The binder covers a patch of Firehammervirus xanthine-guanine phosphoribosyltransferase made of a short strand near the N terminus, one side of the following helix, and loops that offer both hydrophobic side chains and exposed backbone.

Target sequence: MSTIKLTWNDIHQALHNLTNEVDLKNFDCILTPNRGGLIITGMLQYLQDIKLPVCVINDSGVINIQNYKKILFLDDINDTSKTIFKIQKVFNGLITFKTLFERYNSPFKTETINIILNDAWLIFPWDVEPEVLNLRK

Starting minibinder, 72 residues: MLSKKEKEQLEKVKEVLKKLPTSKELISQYRMLVREGKAVGFSDEYLKKMKEIAKEIAKEKGFKNPELIDKV

Computed backbone of the complex, before any changes:
Amino acid sequence: MSTIKLTWNDIHQALHNLTNEVDLKNFDCILTPNRGGLIITGMLQYLQDIKLPVCVINDSGVINIQNYKKILFLDDINDTSKTIFKIQKVFNGLITFKTLFERYNSPFKTETINIILNDAWLIFPWDVEPEVLNLRK
Amino acid sequence: MLSKKEKEQLEKVKEVLKKLPTSKELISQYRMLVREGKAVGFSDEYLKKMKEIAKEIAKEKGFKNPELIDKV
């Protein structure tokens, strides 16, 4: 079994590529899933020094995006594209989809630069085991 | 000698690297591809061929400092 344990440096380098793909000035809000997507959103907003309304996707679906014209979707990885397809079923407006990484054979193509070619499991630095952080007090 | 899987994967490497607009993005992507190749156990010959492909693409696109690929 093949795994790649990403470091924060790996995230910073991939984010540098993402920040060159996307200019937040072109968008009215950011749409993102919880956890990894939200982390990427915060880092990108910090790097570009631009704050946008952020709409978080939950299990109930997309919340409060109908008032926005130019929506940017952000997530950590596009693997199966399931989240993207769910959004497309419930929203028929203009959304630009970008992720930090995209698997080569993902069913939906976001034109993301950081491509994962091989069937390796990515372990993100925010996927820290609770015993390492002593969070189970 | 490259396996069939390694040969097929090198064609995908060409496809991925050819679309990259800058040398920074090419080097960043190449670095990740090296880690992936090592993680899945691809041969030293595969890694050498992948380096050659990355350098050729950098030259074709007119990127400066293709030798930086040797430092990854």

All structures and outcomes here are computed rather than measured, so real binding may differ.

The binder's first helix lies against the target's Y104, I115 and L117, and the loop after it meets the target's I113. On its second helix, R35 reaches the target's K5 and D10, while E36 reaches the target's L117 and N118. Swap positions always refer to the binder. Each variant is made from and compared with the incumbent, the best design so far.

## Variant 1: Four charged residues

The swaps are E to Q at position 15, E to D at 25, R to A at 31 and R to S at 35. The old residues contact, respectively, the target's Y104, N17 and I113, Q13, and K5 and D10. Under these swaps, the interface is predicted to become far weaker. No reliable pose emerges. Losing the salt bridge to the target's D10 is one possible cause.

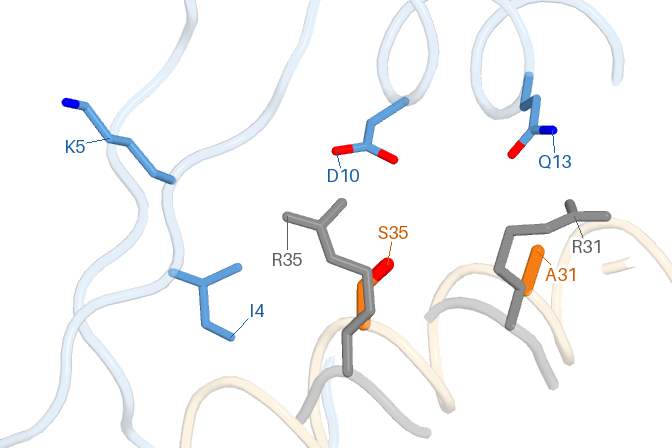
R to S at 35 and R to A at 31 near the target's K5, D10 and Q13, with old side chains gray, new ones orange and target residues blue. The close-ups each come from a single predicted structure, whose polar contacts are dashed; a bond that most other predictions lack is treated as absent in the text.

## Variant 2: The loop and second helix

Consider L to Y at position 20, S to G at 28, R to L at 31 and A to E at 39. The original residues meet the target's I113, N17, Q13 and S2, respectively. Relative to the incumbent, predicted affinity is sharply lowered. The binder's placement is uncertain, so contacts offer no explanation, though glycine may destabilize the helix.

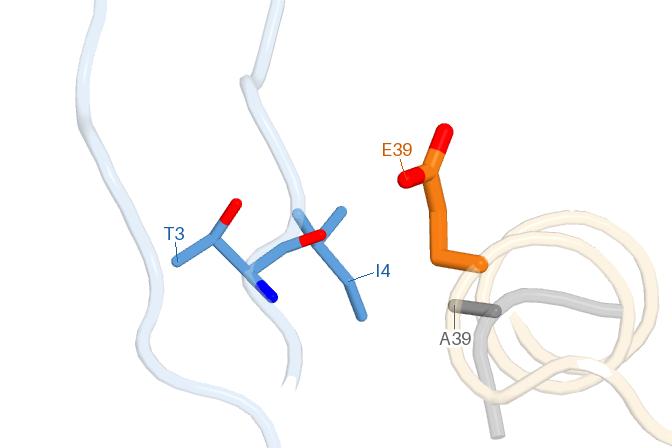
A to E at 39 beside the target's T3 and I4.

## Variant 3: Positions 9 and 32

Q to N at position 9 shortens a residue that hydrogen-bonds to the target's N118 and L117 backbone. M to L at 32 replaces one resting on the target's I4 and L6. Predicted affinity stays about the same, and the incumbent remains. N9 now lies against the target's L117, and L32 against its F101 and I116, so new packing may offset the lost contacts.

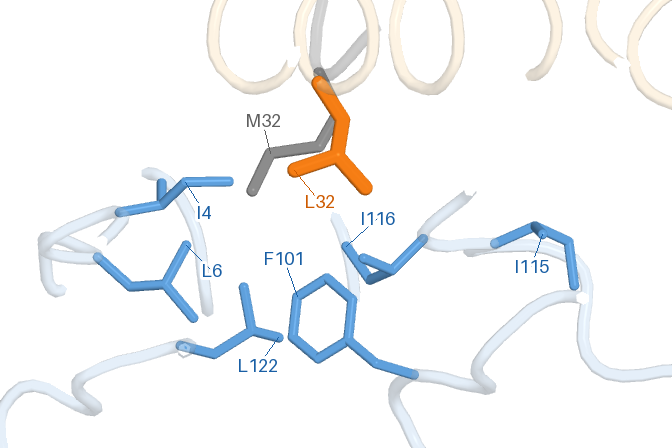
M to L at 32 among the target's I4, L6, F101 and I116.

## Variant 4: Positions 15 and 35

E to V at position 15 and R to F at 35 put hydrophobic groups in place of residues bonded to the target's Y104 and to its K5 backbone and D10. In silico, this should lower affinity greatly. No dependable pose is found, plausibly because neither new side chain can form those polar bonds.

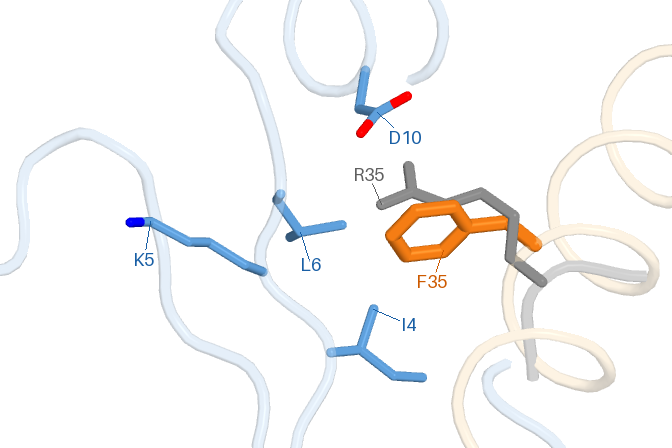
R to F at 35 near the target's K5, L6 and D10.

## Variant 5: Positions 16 and 32

V to S at position 16 alters a contact with the target's Y104, I115 and L117, and M to I at 32 one with its I4 and L6. Here is the call: predicted binding is far down. The model cannot place the binder with confidence. Serine may be too polar for that patch, and branched isoleucine may fit less readily than flexible methionine.

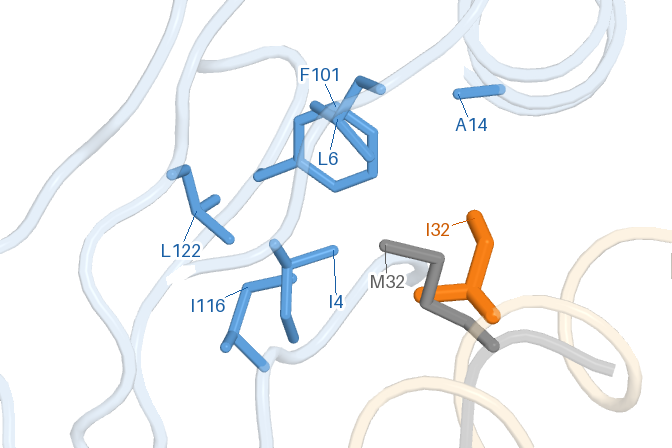
M to I at 32 near the target's I4, L6, F101 and I116.

## Variant 6: Three helices

The swaps are V to A at position 13, E to Q at 25, M to L at 32 and A to G at 58. The first three sites touch the target's L117, N17 and I113, and I4 and L6; the last, in the third helix, has no consistent partner. Modelled engagement likely fades severely, and the pose is unresolved. Smaller residues at 13 and 58 might loosen the binder's own fold.

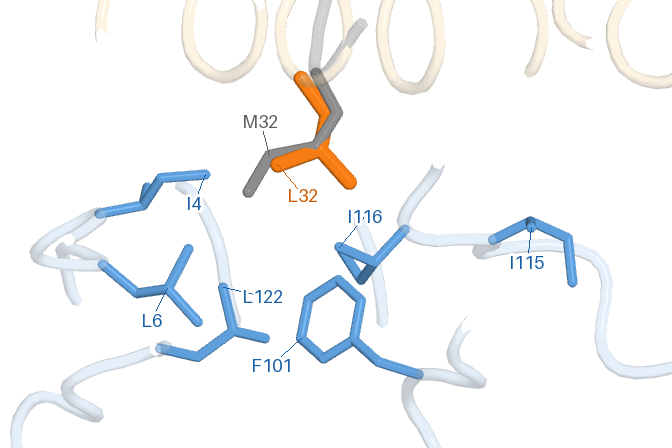
M to L at 32 with the target's I4, L6, F101 and I116.

## Variant 7: Around the start of the second helix

This variant has L to Q at position 20, K to S at 24, E to Q at 25 and R to K at 31. Beforehand, L20 rests on the target's I113, K24 grazes its H16, E25 meets its N17 and I113, and R31 hydrogen-bonds to its Q13. Under these swaps, the interface is predicted to become stronger, and all four carry forward.

Q20 hydrogen-bonds to the target's I113 backbone, which may help, although no swap is isolated. Q25 stays on the target's N17, S24 brushes its Q13, and K31 has no stable contact, suggesting the bond from position 31 is dispensable.

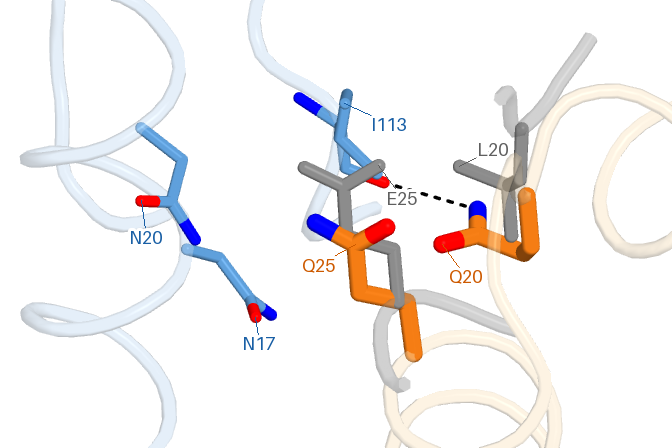
E to Q at 25 and L to Q at 20 near the target's N17, N20 and I113.

## Variant 8: Positions 32 and 36

Consider M to L at position 32 and E to D at 36. Both old residues touch the target's I4 and I116, and E36 also hydrogen-bonds to its L117 and N118. Relative to the incumbent, predicted affinity is lowered. D36 keeps those bonds but leaves the target's I116, L32 meets its F101, N114 and I116, and the binder's A39 loses its backbone bond to the target's S2. The helix may sit less well, through either swap.

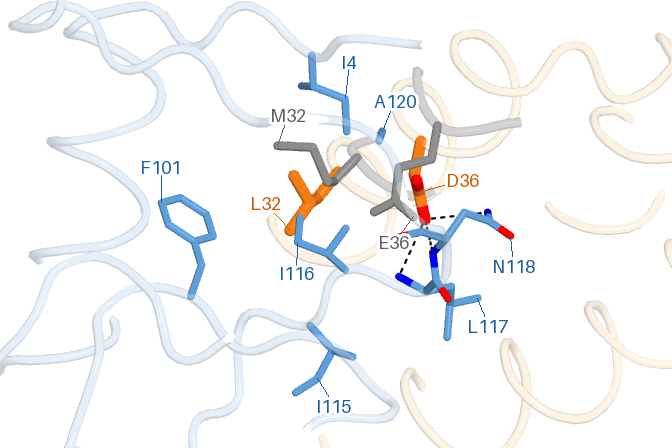
E to D at 36 and M to L at 32 by the target's I4, F101, I116 and N118.

## Variant 9: Positions 15 and 33

E to V at position 15 replaces a hydrogen-bond partner of the target's Y104, and L to F at 33 enlarges a residue lying on its L117. Predicted affinity goes down. F33 keeps its contact, but V15 only skims the tyrosine, and hydrogen bonds to the target's N118 and S2 disappear elsewhere. The larger ring apparently does not repay those losses.

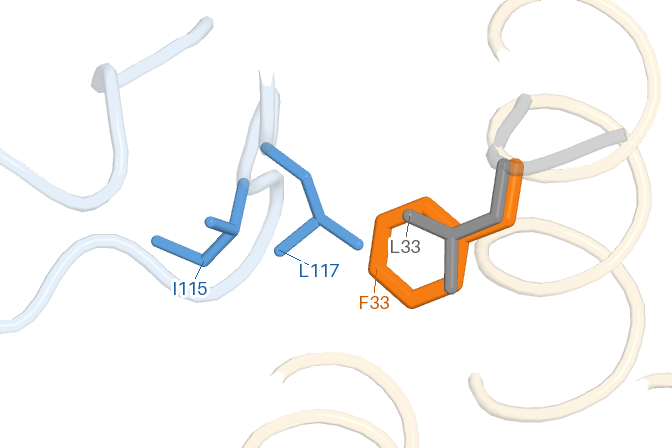
L to F at 33 beside the target's I115 and L117.

## Variant 10: The first helix and position 40

The swaps are Q to T at position 9, V to W at 13, V to F at 16 and V to T at 40. The first three sites together cover the target's Y104, I115, L117 and N118, while V40 makes only glancing contact. In silico, these should lower affinity substantially. There is no trustworthy pose, but aromatic rings in place of valines may crowd the helix off the surface.

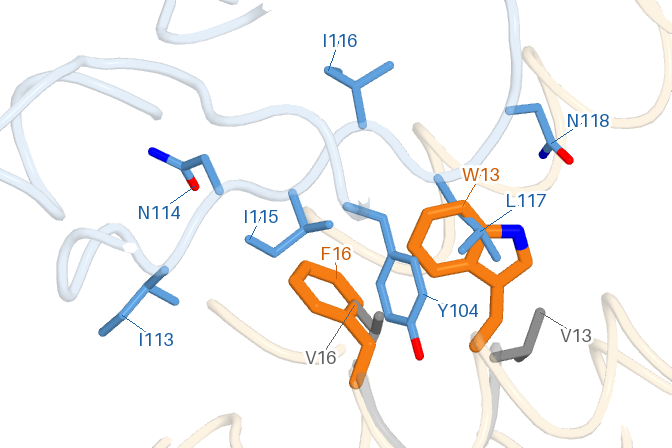
V to F at 16 and V to W at 13, laid onto the earlier pose, near the target's Y104, I115 and L117.

## Variant 11: Along the second helix

Here S to N at position 28 joins L to W at 33, R to W at 35 and E to F at 36. S28 grazes the target's Q13 and N17, L33 lies on its L117, and R35 and E36 bond to its backbone, D10 and N118. Modelled engagement likely fades markedly.

The binder shifts. N28 hydrogen-bonds to the target's N17 and W33 to its I115 backbone, while W35 and F36 make only packing contacts. These gains seem a poor exchange for the polar bonds lost at 35 and 36.

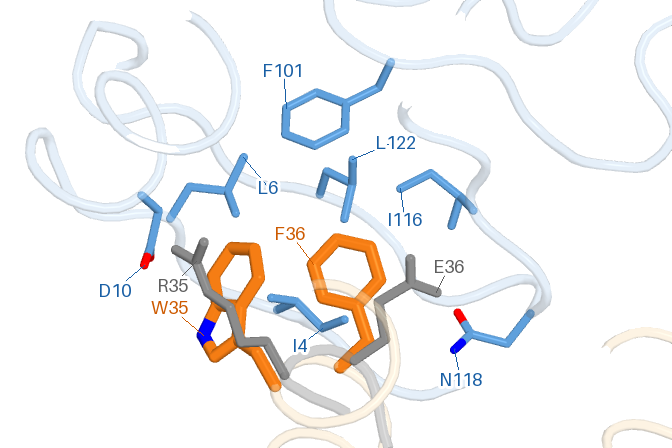
E to F at 36 and R to W at 35 near the target's I4, L6, D10 and I116, with the old binder laid onto the new pose.

## Variant 12: Positions 35 and 40

R to E at position 35 reverses the charge on the residue bonded to the target's K5 and D10. V to N at 40 changes a light contact with its S2, N118 and D119. The call is that predicted binding is steeply down. N40 hydrogen-bonds to the target's S2, but E35 merely brushes its I4. Repulsion from the target's acidic D10 is a likely contributor.

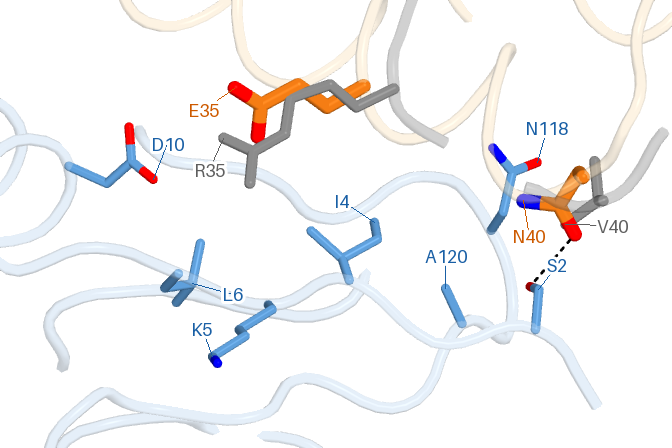
R to E at 35 and V to N at 40 near the target's S2, K5, D10 and N118.

## Variant 13: Positions 9 and 36

Q to N at position 9 and E to D at 36 each remove a methylene from a residue contacting the target's L117 and N118. Under this pair, the interface is expected to become stronger, and both swaps enter the incumbent.

Both shorter residues still hydrogen-bond to the target's N118. Elsewhere, the binder's Q25, Q29 and V40 gain contacts with the target's E21, N114 and N118, though A39 loses its backbone bond. The helices may settle closer. Neither swap gave a gain when paired earlier with leucine at 32, so context appears to matter.

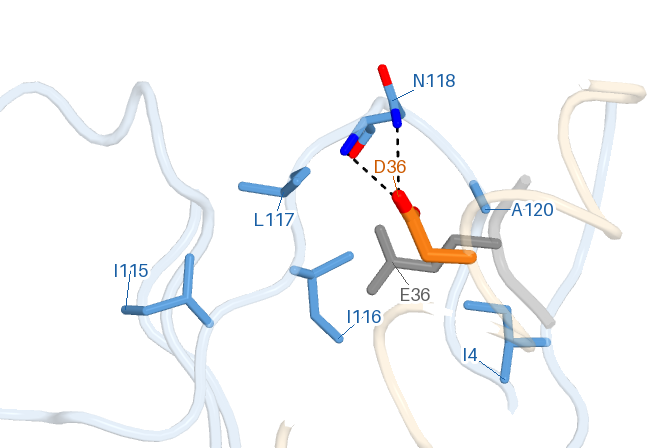
E to D at 36 beside the target's I116, L117 and N118.

## Variant 14: Positions 35 and 42

Consider R to K at position 35, which bonds to the target's K5 backbone and D10, and F to Y at 42, a loop residue grazing its N118. Relative to the incumbent, computed affinity is lowered. Y42 remains marginal, and K35 keeps the salt bridge but loses the backbone bond. Charge alone seems insufficient: arginine's broad guanidinium group can serve both partners at once.

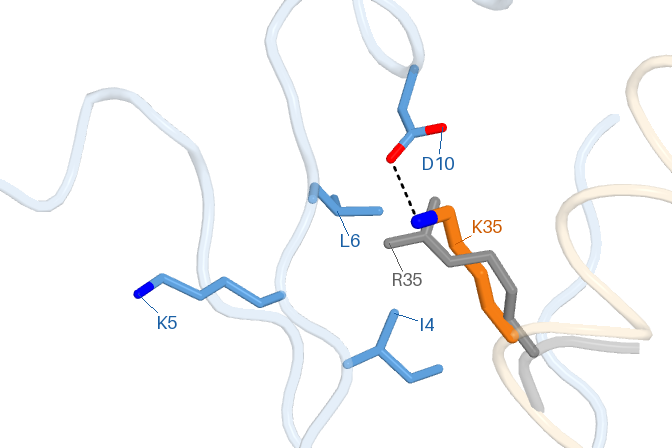
R to K at 35 near the target's I4, K5 and D10.

## Variant 15: Positions 9 and 20

N to V at position 9 and Q to A at 20 replace amides that hydrogen-bond to the target's N118 and I113 backbone, respectively. Predicted affinity goes down a long way. V9 leans on the target's L117, while A20 has no lasting contact. The added packing probably cannot make up for the missing bonds and the vacated loop site.

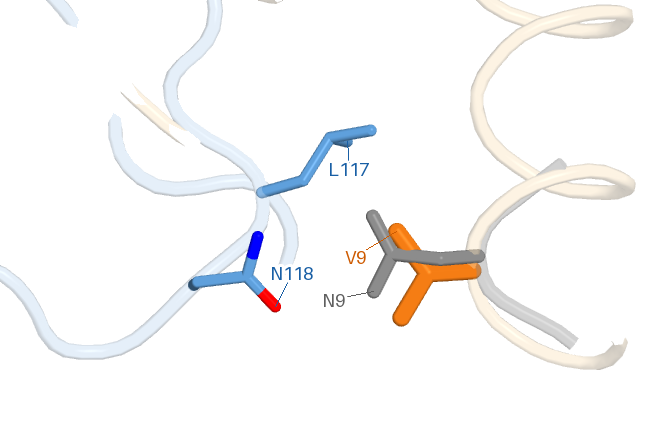
N to V at 9 beside the target's L117 and N118.

## Variant 16: Across the binding face

The swaps are E to R at position 15, Q to M at 20, L to N at 33 and R to V at 35. The old residues engage the target's Y104, I113, L117, and K5 and D10, respectively. In silico, affinity should fall heavily.

In a shifted pose, M20 touches the target's I113 and N33 hydrogen-bonds to its L117 and N118. However, R15 finds no steady partner, and V35 retains only the target's I4. Losing the polar anchors at 15 and 35 may let the binder slide.

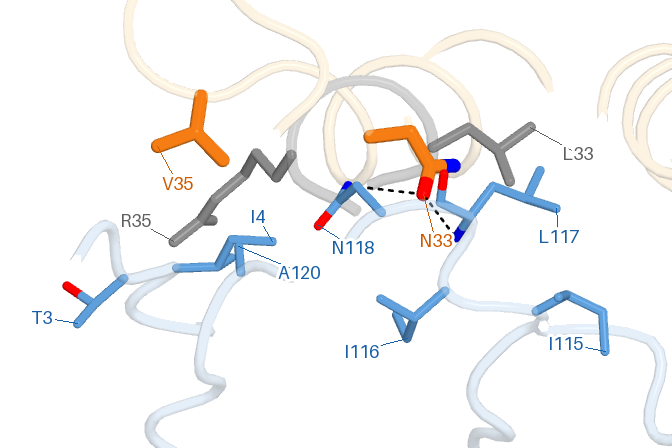
R to V at 35 and L to N at 33 near the target's I4, L117 and N118, with the old binder laid onto the new pose.

## Variant 17: Positions 20 and 29

Q to W at position 20 and Q to S at 29 replace residues hydrogen-bonded to the target's backbone at I113 and I115, respectively. Here the call is that predicted binding is up, and both swaps are kept.

W20 spreads over the target's T112, I113 and I115, while S29 only brushes I113. A broad ring covering these isoleucines plausibly outweighs the lost bonds. The smaller serine may make room for it, but the two effects are not separated.

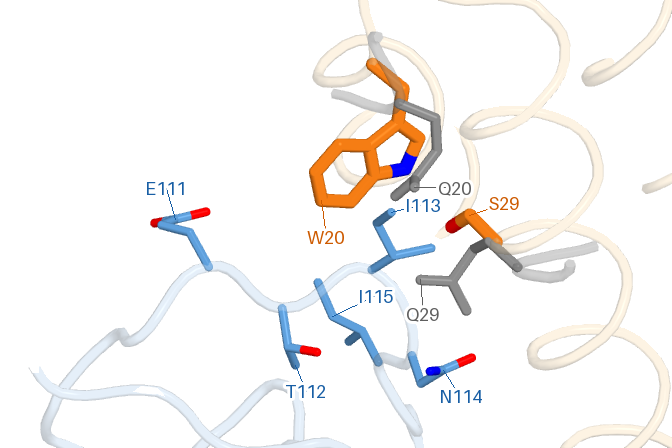
Q to W at 20 and Q to S at 29 by the target's T112, I113 and I115.

## Variant 18: Four larger side chains

This variant combines K to W at position 12, S to F at 29, M to W at 32 and A to L at 39. K12 lies on the target's Y104 and L117, S29 grazes its I113, M32 meets its F101, N114 and I116, and A39 contacts its S2 and I4. Modelled engagement likely fades drastically. No convincing pose remains, perhaps because the interface cannot accommodate so much bulk.

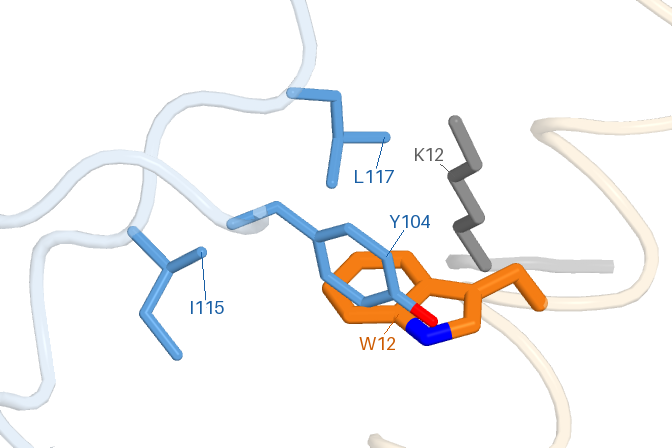
K to W at 12, laid onto the earlier pose, near the target's Y104, I115 and L117.

## What this target wants

The best design is variant 17, which also carries the swaps of variants 7 and 13, except that tryptophan supersedes glutamine at 20. It is predicted to bind far better than the start, with a confidently modelled interface.

Final sequence: MLSKKEKENLEKVKEVLKKWPTSSQLISSYKMLVRDGKAVGFSDEYLKKMKEIAKEIAKEKGFKNPELIDKV

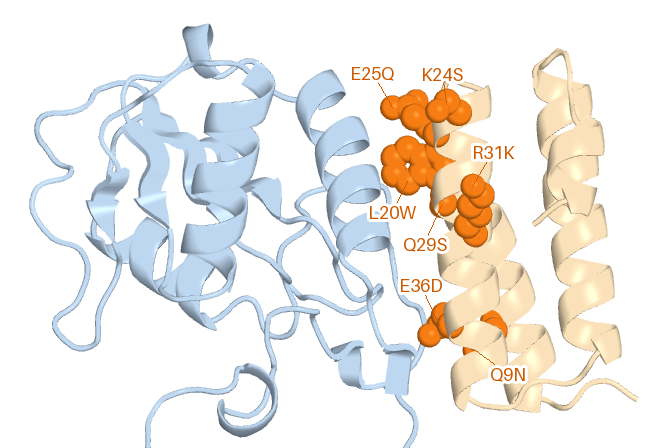
The whole final complex, with the target pale blue, the binder pale orange and side chains that differ from the start as orange spheres.

The predictions most consistently favor arginine at binder position 35, bridging the target's D10 and K5 backbone. Every variant replacing it fares worse, even with lysine, although each also carries other swaps. They also favor short polar residues at the target's N118, with N9 and D36 taken as a pair, and glutamate at 15 to hydrogen-bond with the target's Y104.

Over the target's T112, I113 and I115, the favored choice is tryptophan at 20 together with serine at 29. An aromatic ring there is no guarantee, since tyrosine fares poorly alongside other swaps. The remaining packing suits moderate side chains: K12, V16 and L33 around the target's Y104, I115 and L117, flexible M32 against its F101 and I116, and small A39 beside its S2 and I4.

The predictions argue against stripping the polar groups from 15, 35 and 36, and against loading the contact helices with several bulky residues at once. Because every swap comes in a group, these preferences are best supported in the combinations tested.